A binder for this site has to cover exposed hydrophobic side chains and find partners for backbone groups, while lying among both acidic and basic residues. The target is a DUF4160 domain-containing protein from unclassified Acidobacteriota, possibly just one domain of it, and the binder is an antibody Fv. Every structure and effect described here comes from computation, with no binding measurements involved.

Target: MPTFVRRGGFEIRIYTLDHPPPHVHVFKAGAILKVDLSTCLVTEIAGDISDRNVRRAERLVAAHAEGLRQEWETLHGQE

Starting design: VH: EVQLVQSGAEVKKPGASVKVSCKASGFDIDLHAVHWVRQRPGQGLEWIGWIKPRYGRTMFDPKFQGKARITVDASISTAYLELSRLRSDDTAVYYCSRQTYQYWGQGTLVTVSS VL: AVVMTQTPLSLPVTLGQPASISCKSSQSPPPDNPPHGLNWFQQRPGQSPKRLIYLTPYLSSGVPDRFSGSGSGTDFTLKISRVEAEDLGVYYCWQLHDERPTFGQGTKLEIK

Backbone model:
Amino acid sequence: MPTFVRRGGFEIRIYTLDHPPPHVHVFKAGAILKVDLSTCLVTEIAGDISDRNVRRAERLVAAHAEGLRQEWETLHGQE
Amino acid sequence: EVQLVQSGAEVKKPGASVKVSCKASGFDIDLHAVHWVRQRPGQGLEWIGWIKPRYGRTMFDPKFQGKARITVDASISTAYLELSRLRSDDTAVYYCSRQTYQYWGQGTLVTVSS
Amino acid sequence: AVVMTQTPLSLPVTLGQPASISCKSSQSPPPDNPPHGLNWFQQRPGQSPKRLIYLTPYLSSGVPDRFSGSGSGTDFTLKISRVEAEDLGVYYCWQLHDERPTFGQGTKLEIK
Repeated sequence: MPTFVRRGGFEIRIYTLDHPPPHVHVFKAGAILKVDLSTCLVTEIAGDISDRNVRRAERLVAAHAEGLRQEWETLHGQE
Repeated sequence: EVQLVQSGAEVKKPGASVKVSCKASGFDIDLHAVHWVRQRPGQGLEWIGWIKPRYGRTMFDPKFQGKARITVDASISTAYLELSRLRSDDTAVYYCSRQTYQYWGQGTLVTVSS
Repeated sequence: AVVMTQTPLSLPVTLGQPASISCKSSQSPPPDNPPHGLNWFQQRPGQSPKRLIYLTPYLSSGVPDRFSGSGSGTDFTLKISRVEAEDLGVYYCWQLHDERPTFGQGTKLEIK
């Protein structure tokens, strides 16, 4: 699962196997967040993370949303 | 400081309903799933269900589908569990917890007896 | 449905000695659905559960380093390197599958 964004201790990775809707995984200090690409909002959290960092993760995904959606479409091909 | 504070113990007769509250402080209740878990006397933990308030979604263990209802009033940072058609085997301590289960309420004893 | 099986269900211990609890899942989480990892609660008598370990090896804040978690796939272990009196109680594993948590049945750690 490649890292597409790395900033401020956040890493955004795309996983394209078998489960639409389009989403990314955001890693921060041992926590993992699932973020929906259509809303840029967190749908699942694992590990410990502050509310501030949840919102920062969402803003980071939103700031990169067009590129992340394009990359999702590239990786979600029928190869 | 994150806290979950639950309403007090309840005594109910079979067939009644109960509504347990769980007041959150120290975090935005809309950002997190709130889970309800019960523990019957001498038994392990049973997951009842969760609410994701941001999405208006709930999910329940099949044995509680149609029996349990979970809601959130975000204006007072409070989640609720309502159980209907109570039976004596619903006697348990009911816990709320925030997703990842790092934080738990103190538990609410619900006793169902005739 | 996913089943989490703990062994043993009762674990008599001598203070100062190690203890080990096994948790086995009937189903591996799919690789496309992190975050999963295996998690552990401690419940002392009369108290709410307390999270000890999350995502397999990570200790929750304030948990002593005599606790450790390990494992992968379907097989996971909680270890206590030297049991202390405050460690007595019931230990539960849990894992998330398809947005649903599944709990083990519990392991009671008690003085031999």

Binder residues are always marked VH or VL, and unmarked residues belong to the target. Numbering runs sequentially along each chain. Each trial is compared with the working design, the best so far, which is initially the starting design.

## Trial 1: VL 54 and 55

What happens when VL Tyr54→Ala is paired with VL Leu55→Phe? The framework tyrosine lies against Gly47, and the CDR-L2 leucine against Ala46.

The variant is a poorer predicted binder, and both swaps are dropped. VL Phe55 reaches Ile32 as well as Ala46, but VL Ala54 only grazes Gly47. Uncovering the glycine may cost more than the new ring gains, though the pair cannot be separated.

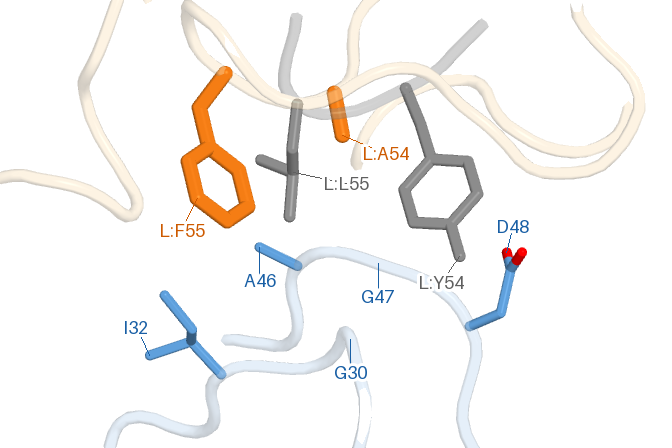
VL Tyr54→Ala and VL Leu55→Phe near Ile32, Ala46 and Gly47, with old side chains gray, new ones orange and target residues blue. Only one of the repeated predictions is pictured each time, with dashes for its possible hydrogen bonds; the text counts only contacts that most of the models share.

## Trial 2: VH 52

How does VH Lys52→Leu fare? This CDR-H2 lysine hydrogen-bonds to the Thr43 backbone and forms a salt bridge with Glu44.

Predicted binding is about the same, so the lysine stays. Leucine gives up both polar links and rests against Thr43. Meanwhile VH Tyr55 trades its hydrogen bond to the Val42 backbone for one to Thr39, and VL Pro34 meets Ile32. These adjustments may offset the loss.

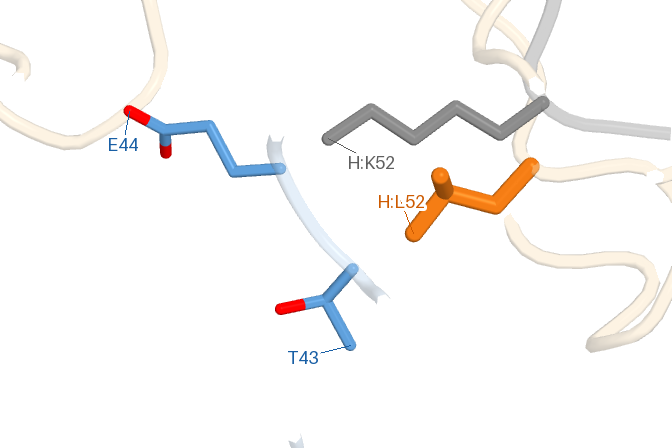
VH Lys52→Leu beside Thr43 and Glu44.

## Trial 3: VL 54

What does VL Tyr54→Arg do? The tyrosine covers Gly47, next to the acidic Asp48.

The swap is computed to be strongly unfavorable and is discarded. The model finds no reliable way to dock the variant, so its contacts are unknown. A flexible, charged chain is plausibly a poor substitute for tyrosine here, even with an acid nearby.

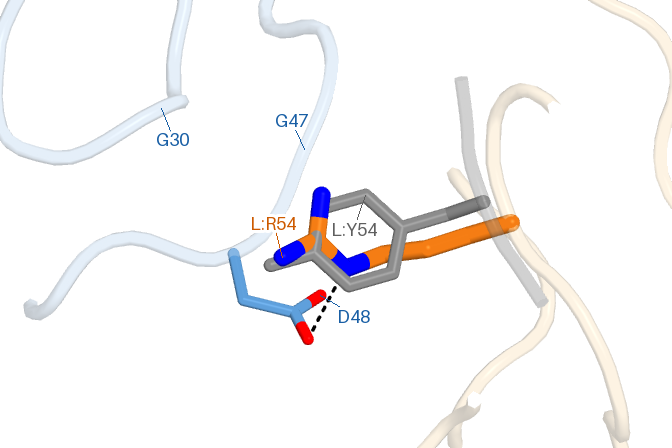
VL Tyr54→Arg with Gly30, Gly47 and Asp48.

## Trial 4: VL 31

What follows from VL Pro31→Tyr? This CDR-L1 proline only brushes Tyr15.

By the model, the variant is about as likely to bind, and it is not kept. The new ring lies against Asp18 and His19, VL Asp32 is no longer close to the like-charged Asp18, and VH Tyr55 gains a hydrogen bond to the Leu41 backbone. Why these apparent gains bring no benefit is unclear.

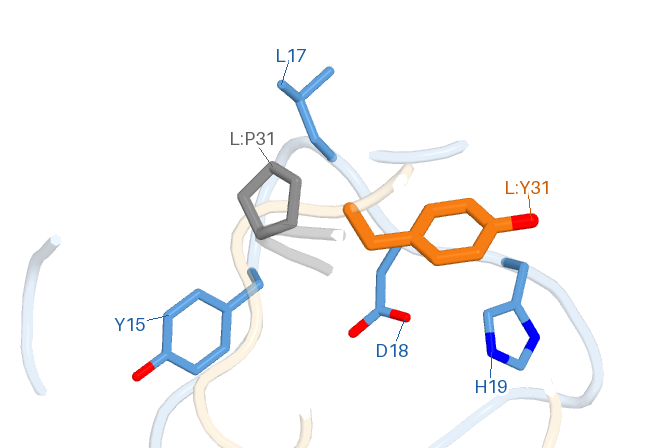
VL Pro31→Tyr among Tyr15, Leu17, Asp18 and His19.

## Trial 5: VH 31

What is the effect of VH Leu31→Arg? The CDR-H1 leucine nestles against Asp51 and Arg55 on a target helix.

The result is a much poorer predicted binder, with no dependable docked structure, and leucine is retained. Although arginine could in principle pair with Asp51, it would also bring positive charge up against Arg55. Leucine probably suits this spot because it covers both side chains without repelling either.

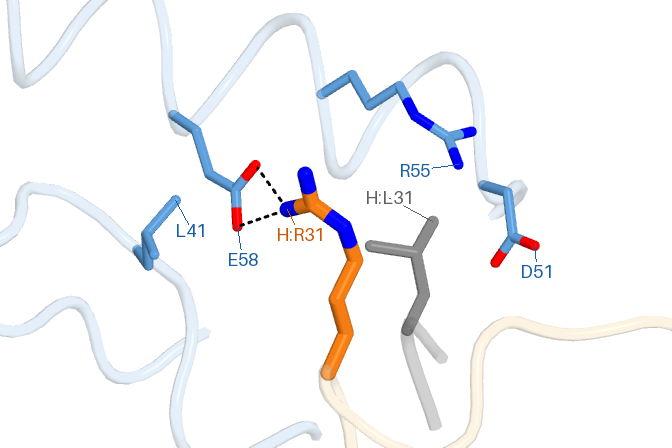
VH Leu31→Arg with Leu41, Asp51, Arg55 and Glu58.

## Trial 6: VL 32

Does VL Asp32→Thr change anything? The aspartate touches Tyr15 and Leu17 and sits near another negative charge, Asp18.

The swap is computed to be roughly neutral and is left out. Threonine makes no lasting contact with the target. Relief from repulsion may cancel the lost packing, or neither may matter much.

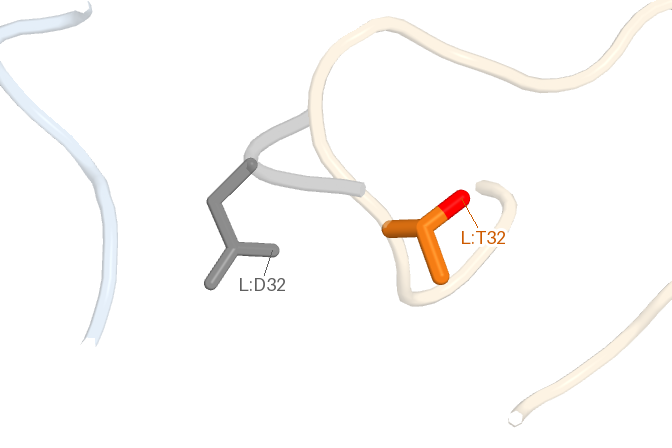
VL Asp32→Thr, with the old binder overlaid on the new pose and no target residue near enough to draw.

## Trial 7: VH 27 and VL 33

How do VH Phe27→Met and VL Asn33→Arg perform together? The phenylalanine just grazes Asp51, and the asparagine has equally faint contact with Lys34.

The variant is neither a better nor a poorer predicted binder, so the working design stands. Methionine remains marginal to Asp51, arginine finds no steady partner, and VH Lys52 loses its salt bridge to Glu44. Both swapped positions seem peripheral.

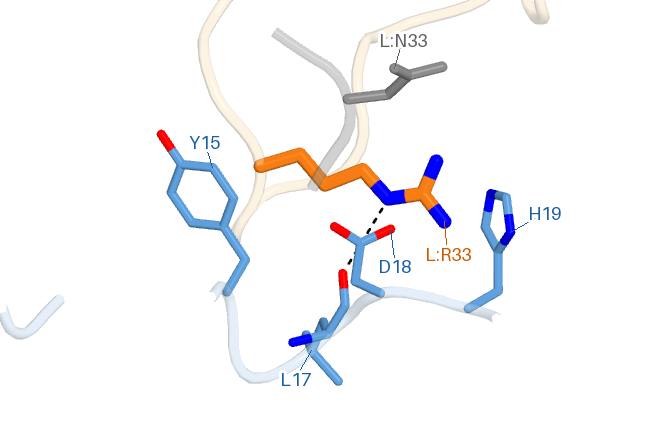
VL Asn33→Arg with Tyr15, Leu17, Asp18 and His19, the old binder overlaid on the new pose.

## Trial 8: VH 100

What comes of VH Thr100→Asp? This CDR-H3 threonine rests on Ala46.

The swap is computed to be favorable, and the variant becomes the working design. The contacts do not explain why. The aspartate sits near the like-charged Asp48, the VH Lys52 salt bridge disappears, and VH Gln99 and VL Pro35 lose touch with Ile45 and Ile32, respectively. The one gain is VH Leu31 reaching Val54.

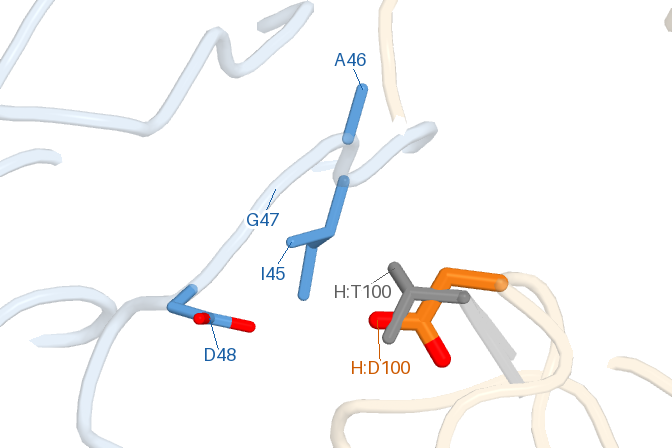
VH Thr100→Asp beside Ile45, Ala46, Gly47 and Asp48.

## Trial 9: VL 35

What does VL Pro35→Met bring? In the working design, this proline has no consistent contact with the target.

The model rates binding as about equally likely, and proline stays. Methionine stretches across Ile32, Glu44, Ile45 and Ala46. That burial may be offset by the cost of ordering a flexible side chain and losing proline's restraint on the loop.

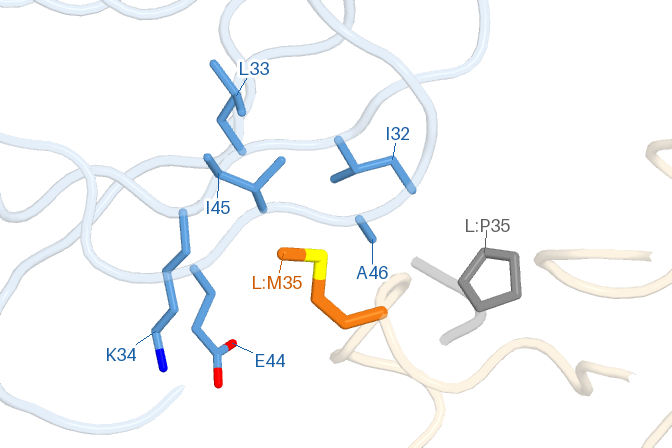
VL Pro35→Met near Ile32, Glu44, Ile45 and Ala46, the old binder overlaid on the new pose.

## Trial 10: VH 55 and VL 33

What happens with VH Tyr55→His plus VL Asn33→Gly? The CDR-H2 tyrosine hydrogen-bonds to the Val42 backbone and leans on Thr43, while the asparagine now skims Tyr15 and Asp18.

This is a better predicted binder, and both swaps enter the working design. Histidine preserves the tyrosine's contacts and adds Leu41. Glycine itself hardly touches Tyr15 and Leu17, but VL Pro34 now meets Asp18, and VL Pro35 settles against Tyr15 and Phe27. The smaller ring may fit more closely, or glycine may let CDR-L1 reseat; neither swap can be credited alone.

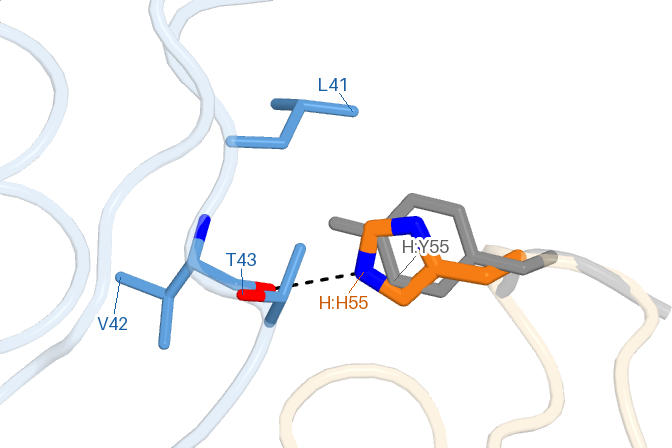
VH Tyr55→His beside Leu41, Val42 and Thr43.

## Trial 11: VH 100 and VL 33

How does the design respond to VH Asp100→Ser with VL Gly33→Lys? The aspartate is near Asp48, and the glycine lightly brushes Tyr15 and Leu17.

The pair is computed to make little difference and is not adopted. Serine hydrogen-bonds to the Gly47 backbone, while lysine stays at the fringe. VH Lys52 regains Glu44, and VL Asp32 exchanges packing against Leu17 for hydrogen bonds to Thr16 and the Leu17 backbone. New polar links may merely replace bonds to water.

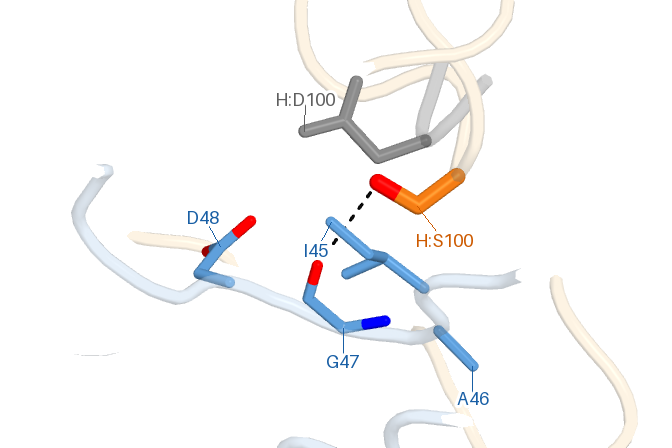
VH Asp100→Ser beside Ile45, Ala46, Gly47 and Asp48.

## Trial 12: VH 100

What about VH Asp100→Glu, which lengthens the side chain that sits near Asp48?

Predicted binding hardly moves, and aspartate remains. Glutamate avoids the close approach to Asp48 and only skims Ile45 and Gly47. Together with the serine variant, this suggests that the nearby like charge costs little.

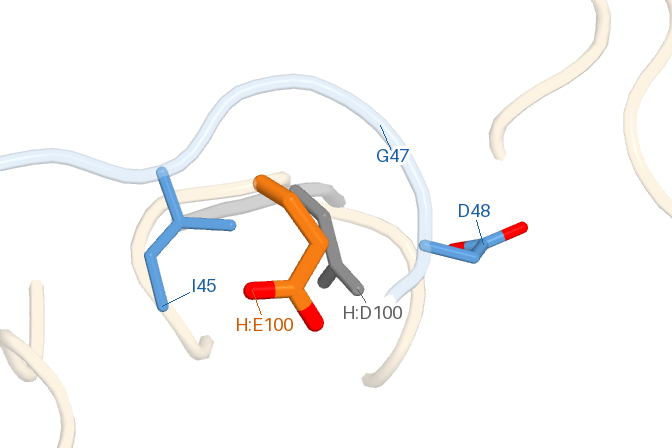
VH Asp100→Glu with Ile45, Gly47 and Asp48.

## Trial 13: VH 28 and VL 33

What do VH Asp28→Thr and VL Gly33→Glu do together? The CDR-H1 aspartate forms a salt bridge with Arg55 and hydrogen-bonds through its backbone to Asp51. The glycine has only slight contact with Tyr15 and Leu17.

The variant is less likely to bind, by the model, and is set aside. Threonine hydrogen-bonds to Asp51 and Arg55 but cannot form the salt bridge. Glutamate pairs with Lys34 and hydrogen-bonds to His25, yet approaches Asp18, while VL Pro34 and VL Pro35 lose Asp18 and Tyr15, respectively. Either the missing charge pair or the disturbed loop could be responsible.

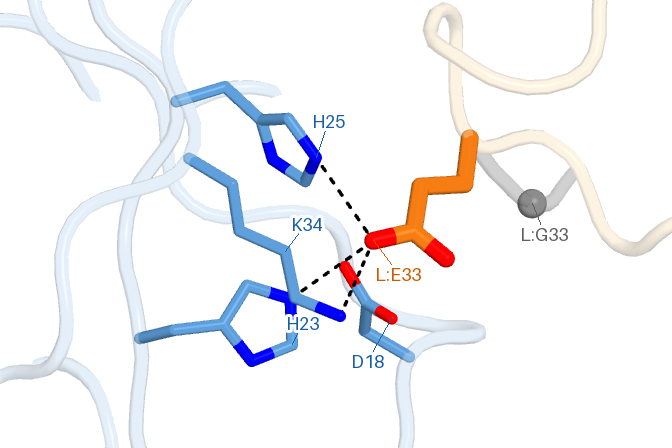
VL Gly33→Glu among Asp18, His23, His25 and Lys34, the old binder overlaid on the new pose.

## Trial 14: VH 99

How does VH Gln99→Asp turn out? In the working design, this CDR-H3 glutamine lies against Ile45.

The swap yields a better predicted binder and is carried forward. Aspartate still touches Ile45, but its neighbor changes: VH Asp100 now rests on Ala46, hydrogen-bonds to the Gly47 backbone and is clear of Asp48. The benefit is probably indirect, with the shorter side chain letting CDR-H3 sit better along this stretch.

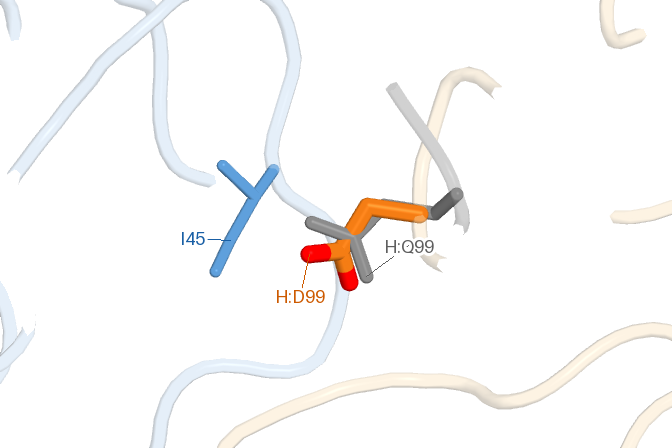
VH Gln99→Asp beside Ile45.

## Trial 15: VL 54

What results from VL Tyr54→Phe, which removes the hydroxyl from the ring lying over Gly47?

By the model, binding becomes far less likely, so tyrosine stays. No trustworthy complex emerges. An aromatic ring alone is evidently insufficient, and all three replacements tried here lack the phenolic hydroxyl. That group may help organize the binder, but the known contacts do not show how.

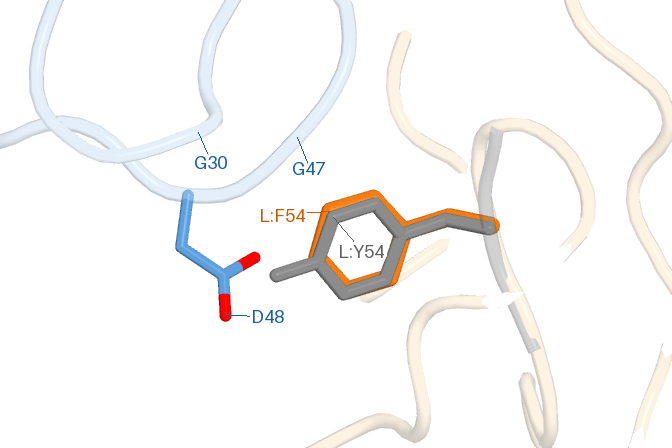
VL Tyr54→Phe with Gly30, Gly47 and Asp48, the variant overlaid on the earlier pose.

## Trial 16: VH 52

How does VH Lys52→Leu fare in the present working design? The lysine now hydrogen-bonds to the Thr43 backbone without bridging to Glu44.

This time the swap is computed to be strongly unfavorable, and it is rejected. The binder docks differently, with leucine against Met1. In trial 2, VH Tyr55 found an alternative hydrogen bond; perhaps the design with VH His55 cannot adjust that way. A swap's effect can depend on the changes made before it.

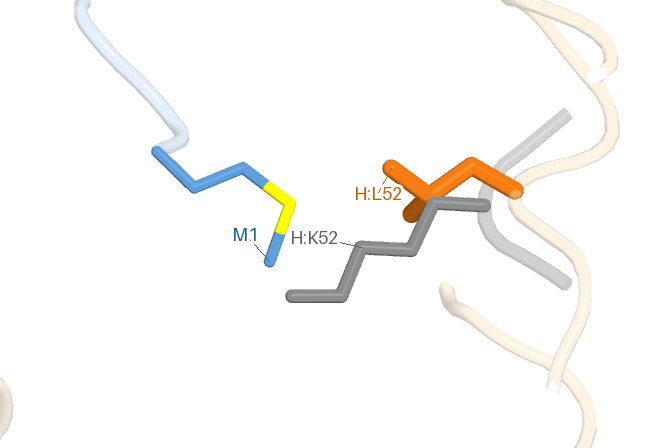
VH Lys52→Leu near Met1, the old binder overlaid on the new pose.

## Trial 17: VH 28 and VL 32

What follows from combining VH Asp28→Gln and VL Asp32→Glu? VH Asp28 pairs with Arg55 and bonds through its backbone to Asp51, while VL Asp32 touches Leu17.

The combination is a poorer predicted binder and is not kept. VL Glu32 still touches Leu17, and VH Gln28 retains the backbone bond but offers Arg55 only a neutral hydrogen bond. Losing the salt bridge is the likeliest cause, as it also happens in trial 13, although neither trial isolates it.

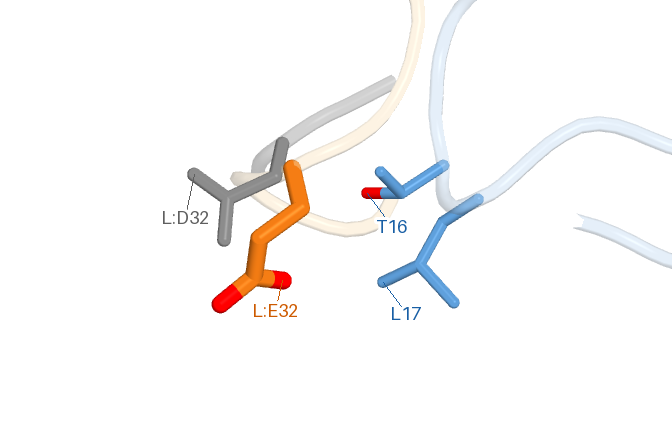
VL Asp32→Glu beside Thr16 and Leu17.

## The resulting design

The best design comes from trial 14 and carries VH Tyr55→His, VH Gln99→Asp, VH Thr100→Asp and VL Asn33→Gly. It is a far better predicted binder than the start, with a confidently modelled interface.

Final design: VH: EVQLVQSGAEVKKPGASVKVSCKASGFDIDLHAVHWVRQRPGQGLEWIGWIKPRHGRTMFDPKFQGKARITVDASISTAYLELSRLRSDDTAVYYCSRDDYQYWGQGTLVTVSS VL: AVVMTQTPLSLPVTLGQPASISCKSSQSPPPDGPPHGLNWFQQRPGQSPKRLIYLTPYLSSGVPDRFSGSGSGTDFTLKISRVEAEDLGVYYCWQLHDERPTFGQGTKLEIK

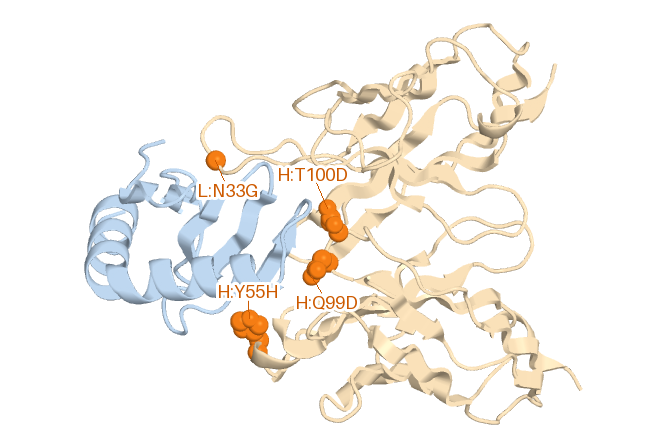
The whole final complex, with the target pale blue, the binder pale orange and side chains that differ from the start as orange spheres.

## What this target wants

At the helix, the predictions favor an acid at VH 28 facing Arg55 and leucine at VH 31 covering Asp51 and Arg55. VH His32 bonds to Asp51 and VH Arg54 pairs with Glu58, though neither is varied here.

From Leu41 to Asp48, they favor backbone hydrogen bonds and close packing: VH Lys52 at Thr43, VH His55 at Val42, and short polar residues at VH 99 and 100, with aspartate at both in the best design. VL 54 needs tyrosine over Gly47. In CDR-L1, VL Pro34 and VL Pro35 cover the aromatic patch around Tyr15, but extra contacts from larger side chains in this loop bring no predicted gain.

The predictions argue against replacing VL Tyr54, putting arginine at VH 31, removing VH Lys52 from the final design and, less certainly, neutralizing VH 28.